# Side-chain recognition between a minibinder and GldH

The target was the gliding motility lipoprotein GldH from unclassified Cryomorphaceae.

Target sequence: MKRQLLPFLWTALLAAAAVGCSPSPEFAVVRDIPGEAWYSDSLLVFDVEIADTTATYRVEVDVRHAGTYAYRNLYVGRDVLNKGGTVYRDTAEFQLASPEGQWIGDGITGLKTVTLPYRSEGLRVPKPDTYRFRLQHLMRDEPLKGIHSVALKLYREAP

Starting minibinder: MSKEKYKDQSPGYNELFKINKRLFEKYEDDEDYYEFFKKFFKFLRTISDEELLKLLKKVLENLDDDENYFEKFKKILEENESFKEFLKKQ

The predicted pose of the binder on its target:
């Protein structure tokens, strides 16, 4: 059947996507972790002004970590607050390496950058406000060594 | 074993994290649960792998139904001698 054309078609689609470029985030905030020593009580805080209640945002995080990071995963606690209080809370497991031990992230030097969804669902806010995104590590280590920085990015999705 | 790229968290820690993830989903608006959750993870960092496994065993033996899941879990931890000692040092 046309299976040999499918691999070629996928390659062409990937090349076209690369040429088309990803859209720029509407919001991007980076937090560095001094000394790559992340204390669990030192929440990473990302304040984002969102006025458009009709927009749906895709929320991503970039985790930038050293090749010496000890685990294939990163347990986190997450919340989002506005002036009215807590909007959202959960916990999650970020995957930084495959089960086989290969880093998922890209990087030439000793640092790897992994892009992960902050949450699986798109975000639409009910009112204009400053939304405070907070991230806490829930790994057993204290401090957790090897996380260099985390970036929060919001991309506006088409209607 | 030395799998060169990573190590796993202890099995007791991993399972207790999974239990708390389910509790978080059930009690997401409960402020008492949230305050307990924060103390719990601080505590887990202070005990040995053997103590983690003992705690997990007791939790699993006493949490086989879904009703009152948080209250049973909280009682188990409050009766734990290592947890009581942890609270005295806070």
């Amino acid at each position: 059947m046309k299976r040999q054309l499918l691999p070629f078609l996928w390659t062409a689609l990937l090349a076209a996507a690369a040429v088309g470029c990803s859209p720029s985030p509407e919001f991007a905030v980076v937090r560095d972790i001094p000394g790559e020593a992340w204390y669990s009580d030192s929440l990473l805080v990302f304040d984002v002004e969102i006025a458009d209640t009709t927009a749906t945002y895709r929320v991503e995080v970039d985790v930038r970590h050293a090749g010496t990071y000890a685990y294939r995963n990163l347990y986190v606690g997450r919340d989002v607050l506005n002036k009215g209080g807590t909007v959202y809370r959960d916990t999650a497991e970020f995957q930084l390496a495959s089960p086989e031990g290969q880093w998922i992230g890209d990087g030439i030097t000793g640092l790897k950058t992994v892009t992960l969804p902050y949450r699986s669902e798109g975000l639409r806010v009910p009112k204009p406000d400053t939304y405070r995104f907070r991230l806490q590590h829930l790994m057993r280590d204290e401090p957790l060594k090897g996380i260099h920085s985390v970036a929060l990015k919001l991309y506006r999705e088409a209607p | 074993m030395s799998k060169e790229k990573y190590k796993d968290q202890s099995p007791g820690y991993n399972e207790l994290f999974k239990i708390n993830k389910r509790l978080f989903e059930k009690y997401e608006d409960d402020e008492d649960y949230y305050e307990f959750f924060k103390k719990f993870f601080k505590f887990l960092r202070t005990i040995s792998d053997e103590e983690l496994l003992k705690l997990l065993k007791k939790v699993l033996e006493n949490l086989d139904d879904d009703e009152n899941y948080f209250e049973k879990f909280k009682k188990i931890l409050e009766e734990n001698e290592s947890f009581k000692e942890f609270l005295k040092k806070q």

All structures and binding changes described here were predicted by computation, and none was observed experimentally.

## The N-terminal loop and first helix

Trial 1 introduced Tyr6Leu/Lys7Ile/Tyr34Asp/Arg45Thr into the starting binder, the initial reference. Tyr6 and Lys7 had rested against the target's loop around Tyr71, Tyr34 against target Arg89, and Arg45 had hydrogen-bonded to target Ser40 and the backbone of His137 and Met139. The mutations were expected to weaken binding greatly. No reliable complex could be modelled, so the loss could not be traced to any one position.

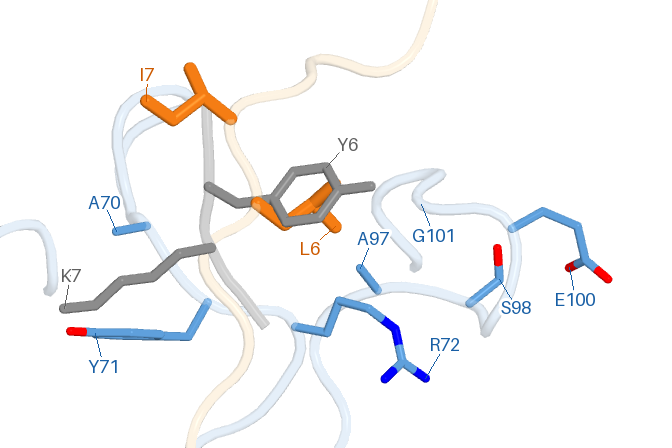
Tyr6Leu/Lys7Ile near target Ala70, Tyr71 and Arg72, with old side chains gray, new ones orange and target residues blue. The close-ups each come from a single predicted structure, whose polar contacts are dashed; the text goes by what most predictions agree on, which may be fewer bonds.

Trial 2 made Glu4Ile/Asn14Asp. Glu4, in the N-terminal loop, had lacked a steady contact, while Asn14, in the first helix, had hydrogen-bonded to target Tyr75. The variant was predicted to outperform the reference, and replaced it. Ile4 settled against target Gln102 and Trp103, Asp14 kept the hydrogen bond, and binder Ser10 gained one to target Arg140. A nonpolar side chain plausibly suited the tryptophan better than a carboxylate, though neither mutation was tried alone.

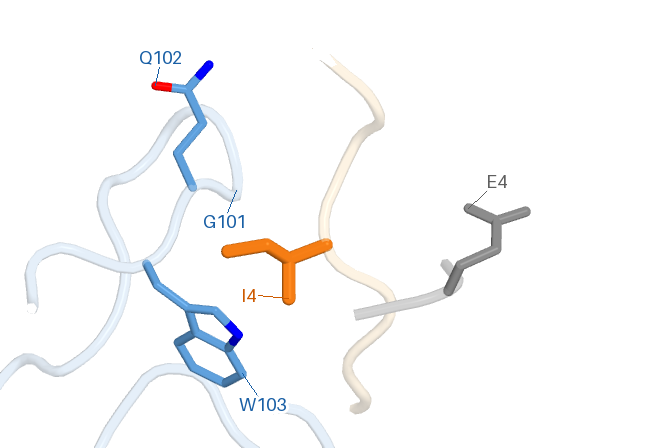
Glu4Ile beside target Gly101, Gln102 and Trp103, with the old binder superimposed on the new pose.

Trial 3 changed only Lys18Glu, at a first-helix position without a steady target contact. Bearing this substitution, the binder was predicted to bind more strongly and became the reference. Glu18 lay near target Glu93, a like-charge pairing that would ordinarily repel, so its own contacts did not explain the gain. A new hydrogen bond from binder Gln9 to target Asn73 suggested an indirect effect.

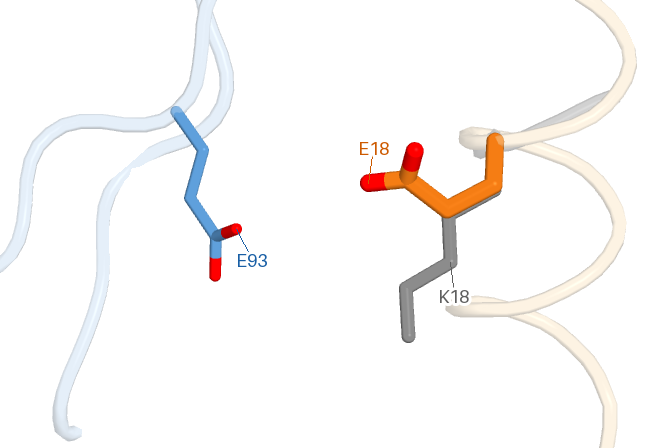
Lys18Glu near target Glu93.

## The second helix and the binder's loops

Trial 4 made Glu31Gln/Arg45Lys in the second helix. Glu31 had formed a salt bridge with target Arg89, and Arg45 had hydrogen-bonded to target Ser40 and nearby backbone. These mutations were expected to impair binding severely, and they yielded no dependable pose. Although both look conservative, glutamine lacks the charge for a salt bridge, and lysine cannot reproduce arginine's spread of hydrogen-bond donors. Either loss might have been responsible.

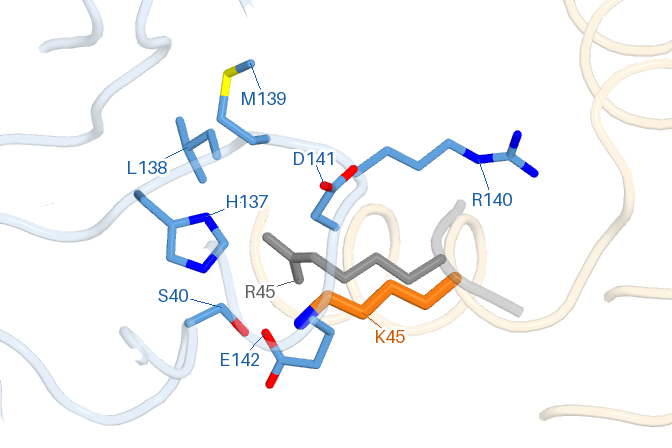
Arg45Lys near target Ser40 and His137 through Glu142, with the variant placed on the earlier pose.

Trial 5 combined Ile4Glu/Ser10Asn/Glu18Lys/Asp30Asn. Ile4 had lain against target Gly101 and Trp103, Ser10 had hydrogen-bonded to target Arg140, Glu18 had neighboured target Glu93, and Asp30 had grazed target Arg89. The variant's predicted performance fell below that of the reference. Glu4, Lys18 and Asn30 had no steady partners, and Asn10 only brushed Arg140. Reversing two previously accepted mutations probably contributed.

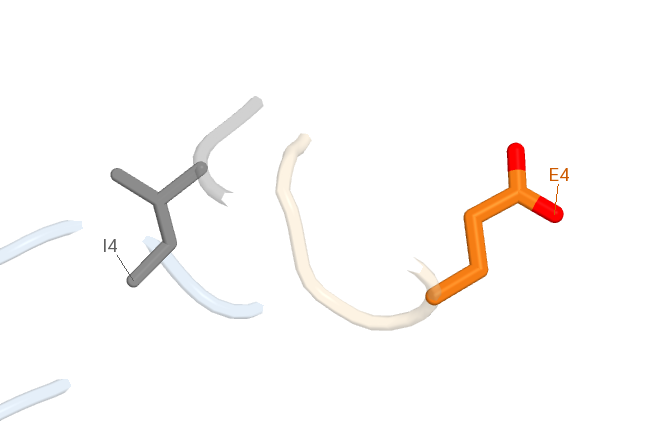
Ile4Glu, with the old binder superimposed on the new pose and no target residue near enough to draw.

Trial 6 introduced Asn20Thr/Asp29Lys/Lys38Gln/Tyr69Met. Of these binder residues, only Asp29 had reached the target, lightly touching Arg89. With these substitutions, the binder was computed to bind more tightly, and it became the reference. Lys29 leaned on target Thr86 and Gln38 hydrogen-bonded to target Gln136, while Thr20 and Met69 made no steady contact. Binder Glu31 also gained a hydrogen bond to Thr86. Wider coverage of the target's strands and adjoining loop may have helped, but no mutation could be credited individually.

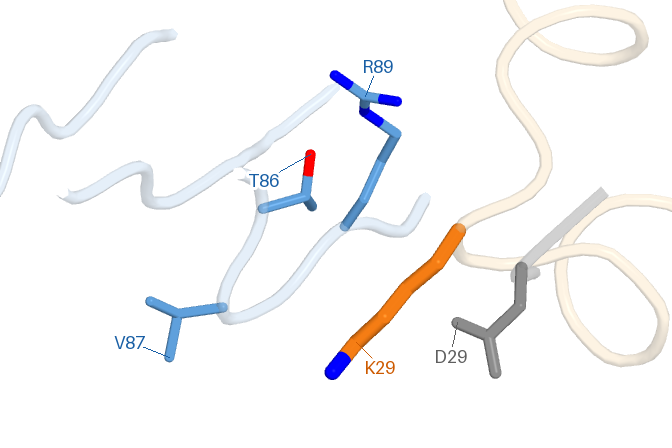
Asp29Lys beside target Thr86, Val87 and Arg89.

## The strand bearing target Arg89 and Thr91

Trial 7 made Met1Phe/Phe24Leu. Met1 had touched target Gln102, and Phe24, in the first helix, had covered target Arg89 and Thr91. The pair was expected to weaken binding sharply. The binder shifted, neither new residue held a steady contact, and binder Ile4 lost its backbone hydrogen bond to target Gly101. Leucine may have been a poor substitute for a flat ring lying across the strand, although the change at position 1 confounded that reading.

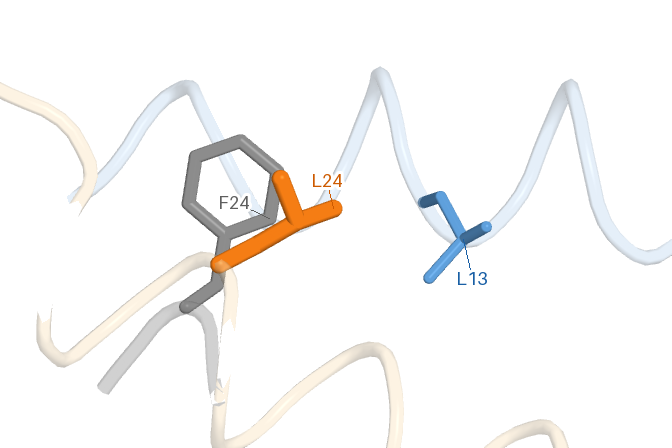
Phe24Leu with target Leu13, the old binder superimposed on the new pose.

Trial 8 made Phe24Asp/Glu31Phe, replacing both the ring over target Arg89 and Thr91 and the carboxylate that engaged target Arg89 and Thr86. Against the target, this variant was predicted to perform far worse than the reference. Asp24 formed its own salt bridge with Arg89 and a hydrogen bond to the Thr91 backbone, but Phe31 found no partner, and binder Glu28 and Lys29 lost contacts. Relocating the charge apparently could not make up for the original arrangement of ring and carboxylate.

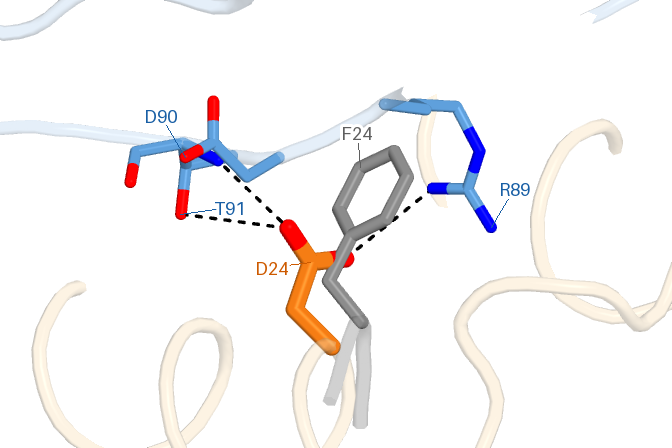
Phe24Asp against target Arg89, Asp90 and Thr91.

Trial 9 combined Gln9Lys/Glu28Ile/Lys29Thr/Glu31Val. Gln9 had hydrogen-bonded to target Asn73 and touched Tyr71 and Tyr75, while the other three had engaged target Thr86, Arg89 or both. So substituted, the binder was predicted to bind much less strongly. No credible pose emerged. The removal of acidic groups beside Arg89 was a plausible cause, inseparable here from the other changes.

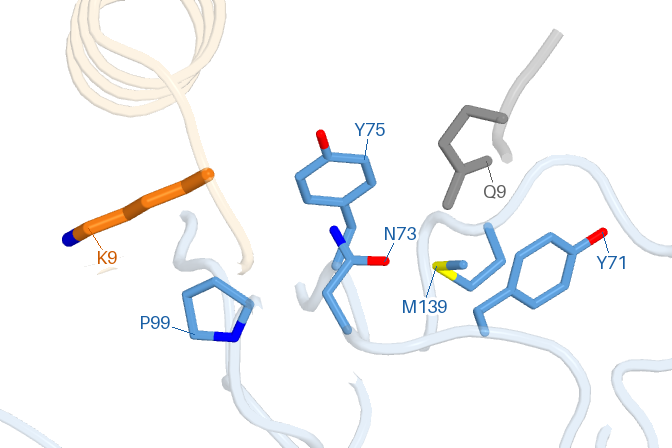
Gln9Lys near target Tyr71, Asn73 and Tyr75, with the variant placed on the earlier pose.

## The surface around target Tyr75 and Leu138, and the adjoining loop

Trial 10 made Tyr13Val/Leu44Ile. Tyr13 had spanned target Tyr75, Met139 and Arg140 and hydrogen-bonded to the Leu138 backbone, while Leu44 had bonded to Arg140 through its own backbone. The mutations were expected to reduce affinity. Ile44 preserved its bond, but Val13 reached only Tyr75, and binder Phe17 lost touch with target Leu138. Valine's short reach and lack of a side-chain donor offered the likelier explanation.

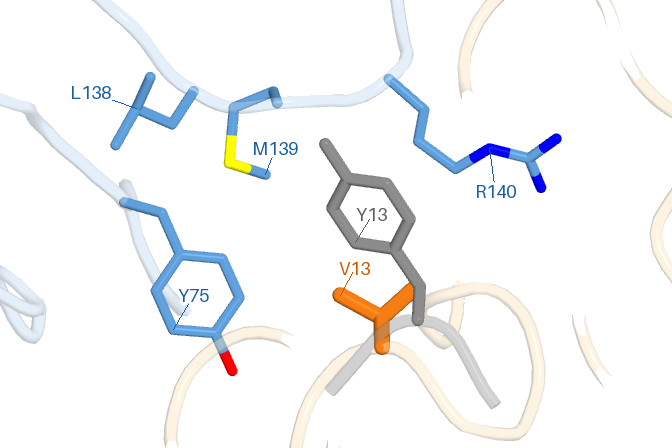
Tyr13Val among target Tyr75, Leu138, Met139 and Arg140.

Trial 11 introduced Met1Asn/Ile4Leu/Tyr6Gln/Phe24Leu. The old residues had contacted, respectively, target Gln102, Gly101 and Trp103, Tyr71 and Arg72, and Arg89 and Thr91. In the prediction, the variant fared much worse than the reference. The pose moved, and although Leu4 still met Trp103, Asn1 detached and Gln6 and Leu24 made only glancing contacts. Binder Lys7 also left target Ala70 and Tyr71. Losing aromatic rings at separate sites probably loosened the fit.

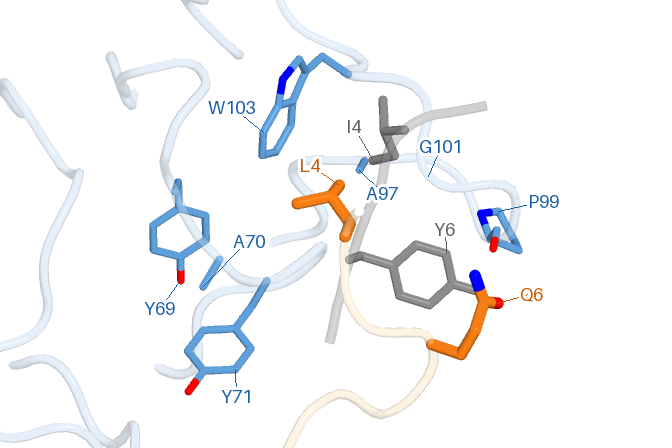
Ile4Leu/Tyr6Gln near target Tyr71, Gly101 and Trp103, with the old binder superimposed on the new pose.

Trial 12 made Phe17Leu/Glu28Arg/Phe37Ser/Leu52Gln. Both phenylalanines had pressed on target Thr91 and Leu138, with Phe17 also reaching Tyr75 and Ala92. Glu28 had engaged target Arg89, and Leu52 target Arg140. Carrying these substitutions, the binder had a far lower predicted affinity. In a displaced pose, Leu17 retained only Tyr75, Ser37 touched nothing steadily, Gln52 skimmed Arg140, and Arg28 lay against target Tyr88 and Arg89. The smaller side chains presumably left the nonpolar centre of the interface underfilled.

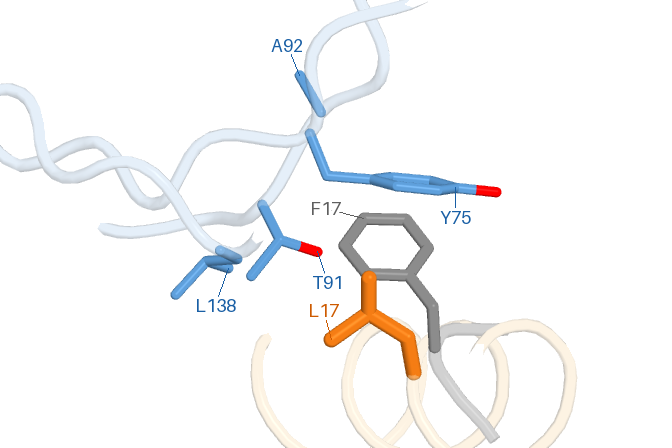
Phe17Leu beside target Tyr75, Thr91, Ala92 and Leu138.

Trial 13 combined Lys7Ile/Gln9Phe/Tyr13Trp/Phe41Met. Lys7 had shared a backbone hydrogen bond with target Ala70, Gln9 had bonded to target Asn73, Tyr13 had bridged target Tyr75 and the Leu138 to Arg140 stretch, and Phe41 had touched Leu138. The set was expected to weaken binding. Trp13 and Met41 kept their predecessors' contacts, whereas Ile7 lost the backbone bond and Phe9 merely brushed target Tyr71. The contacts thus pointed toward positions 7 and 9, without proving the other mutations harmless.

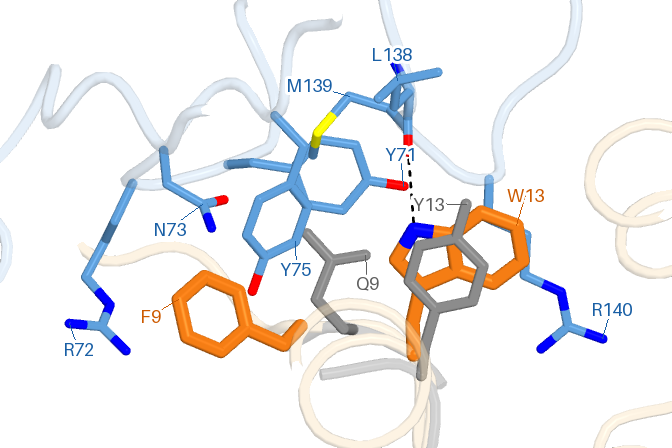
Tyr13Trp/Gln9Phe near target Tyr71, Asn73, Tyr75 and Leu138 through Arg140.

## The loops bearing target Gly101 and Arg140

Trial 14 made Met1Asn/Lys7Leu/Lys29Tyr/Leu44Gln, at positions that had met target Gln102, Ala70 and Tyr71, Thr86, and Arg140, respectively. The variant was computed to perform far below the reference. Leu7 and Tyr29 retained most of the old contacts, and Gln44 added a hydrogen bond to Arg140. However, Asn1 had no steady partner, and the unchanged Ile4 came away from target Gly101 and Trp103. Release of the binder's N-terminus may have outweighed the added bond.

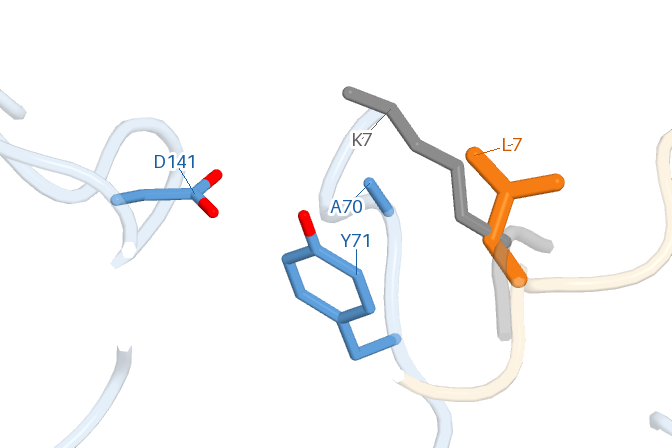
Lys7Leu with target Ala70, Tyr71 and Asp141.

Trial 15 introduced Ile4Glu/Pro11Glu/Glu28Pro/Lys29Asp. Ile4 had rested on target Gly101 and Trp103, Pro11 had lacked a steady contact, and Glu28 and Lys29 had met target Arg89 and Thr86, respectively. With these substitutions, the binder was predicted to hold the target less tightly. Glu4, Glu11 and Asp29 made no lasting contacts, and Pro28 lost the hydrogen bond to the Arg89 backbone. As in trial 5, glutamate seemed ill suited to the Trp103 patch, though again it was not tested alone.

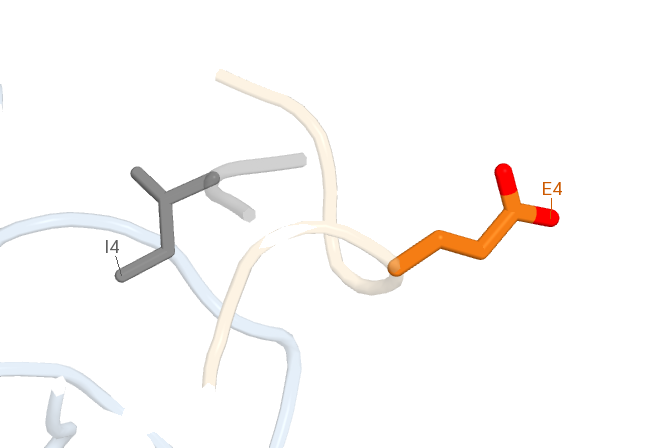
Ile4Glu with the old binder overlaid on the new pose, no target residue lying close enough to be shown.

Trial 16 changed only Asp49Met in the third helix, where the aspartate had formed a salt bridge with target Arg140. The mutation was expected to weaken binding greatly. Met49 scarcely reached Arg140, and the distant binder residues Met1 and Glu28 also lost contacts. Since neutral methionine cannot balance arginine's charge, the result suggested that this ion pair helped seat the whole binder.

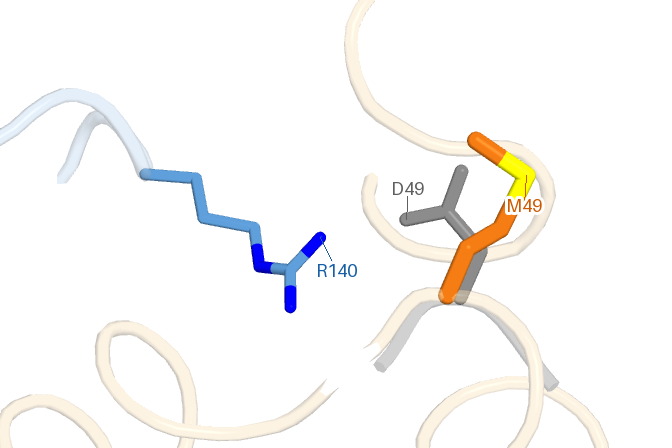
Asp49Met beside target Arg140.

## The interface as a whole

The best design was the reference established in trial 6, carrying Glu4Ile/Asn14Asp/Lys18Glu/Asn20Thr/Asp29Lys/Lys38Gln/Tyr69Met. Its interface was modelled with confidence, and it was predicted to bind far better than the starting design.

Final sequence: MSKIKYKDQSPGYDELFEITKRLFEKYEKDEDYYEFFQKFFKFLRTISDEELLKLLKKVLENLDDDENMFEKFKKILEENESFKEFLKKQ

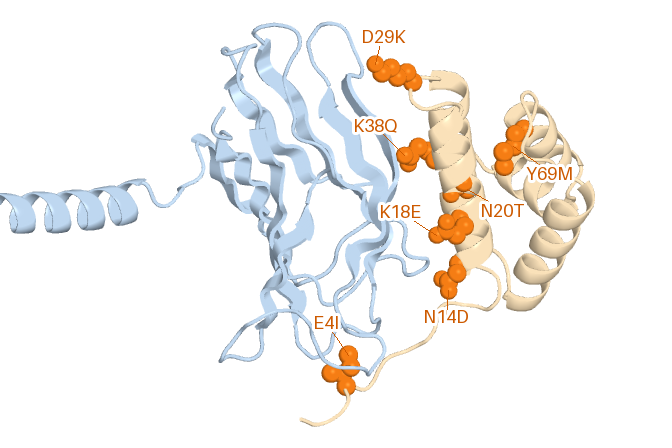
The final complex, with the target pale blue, the binder pale orange and side chains differing from the start as orange spheres.

The predictions favored a centre of large aromatic side chains, with binder Tyr13, Phe17, Phe37 and Phe41 covering target Tyr75, Thr91 and Leu138, and Phe24 lying over Arg89 and Thr91. Beside it, they favored carboxylates facing the target's arginines: Asp49 for Arg140, and Glu31, supported by Glu28, for Arg89. Binder Ser10, Gln9 and Arg45 supplied hydrogen bonds to target Arg140, Asn73 and Ser40, respectively. The favored N-terminus lay along the target's loops, with Met1 at Gln102, nonpolar Ile4 at Trp103, Tyr6 at Tyr71 and Lys7 bonded to the Ala70 backbone.

Only two preferences rested on single mutations: aspartate over methionine at binder position 49, and glutamate over lysine at 18, the latter without a direct explanation. The others were inferred from combined changes and modelled contacts. On that evidence, the predictions argued against shrinking the aromatic residues, removing the acids beside the target's arginines, replacing binder Arg45 or Met1, or placing glutamate at position 4.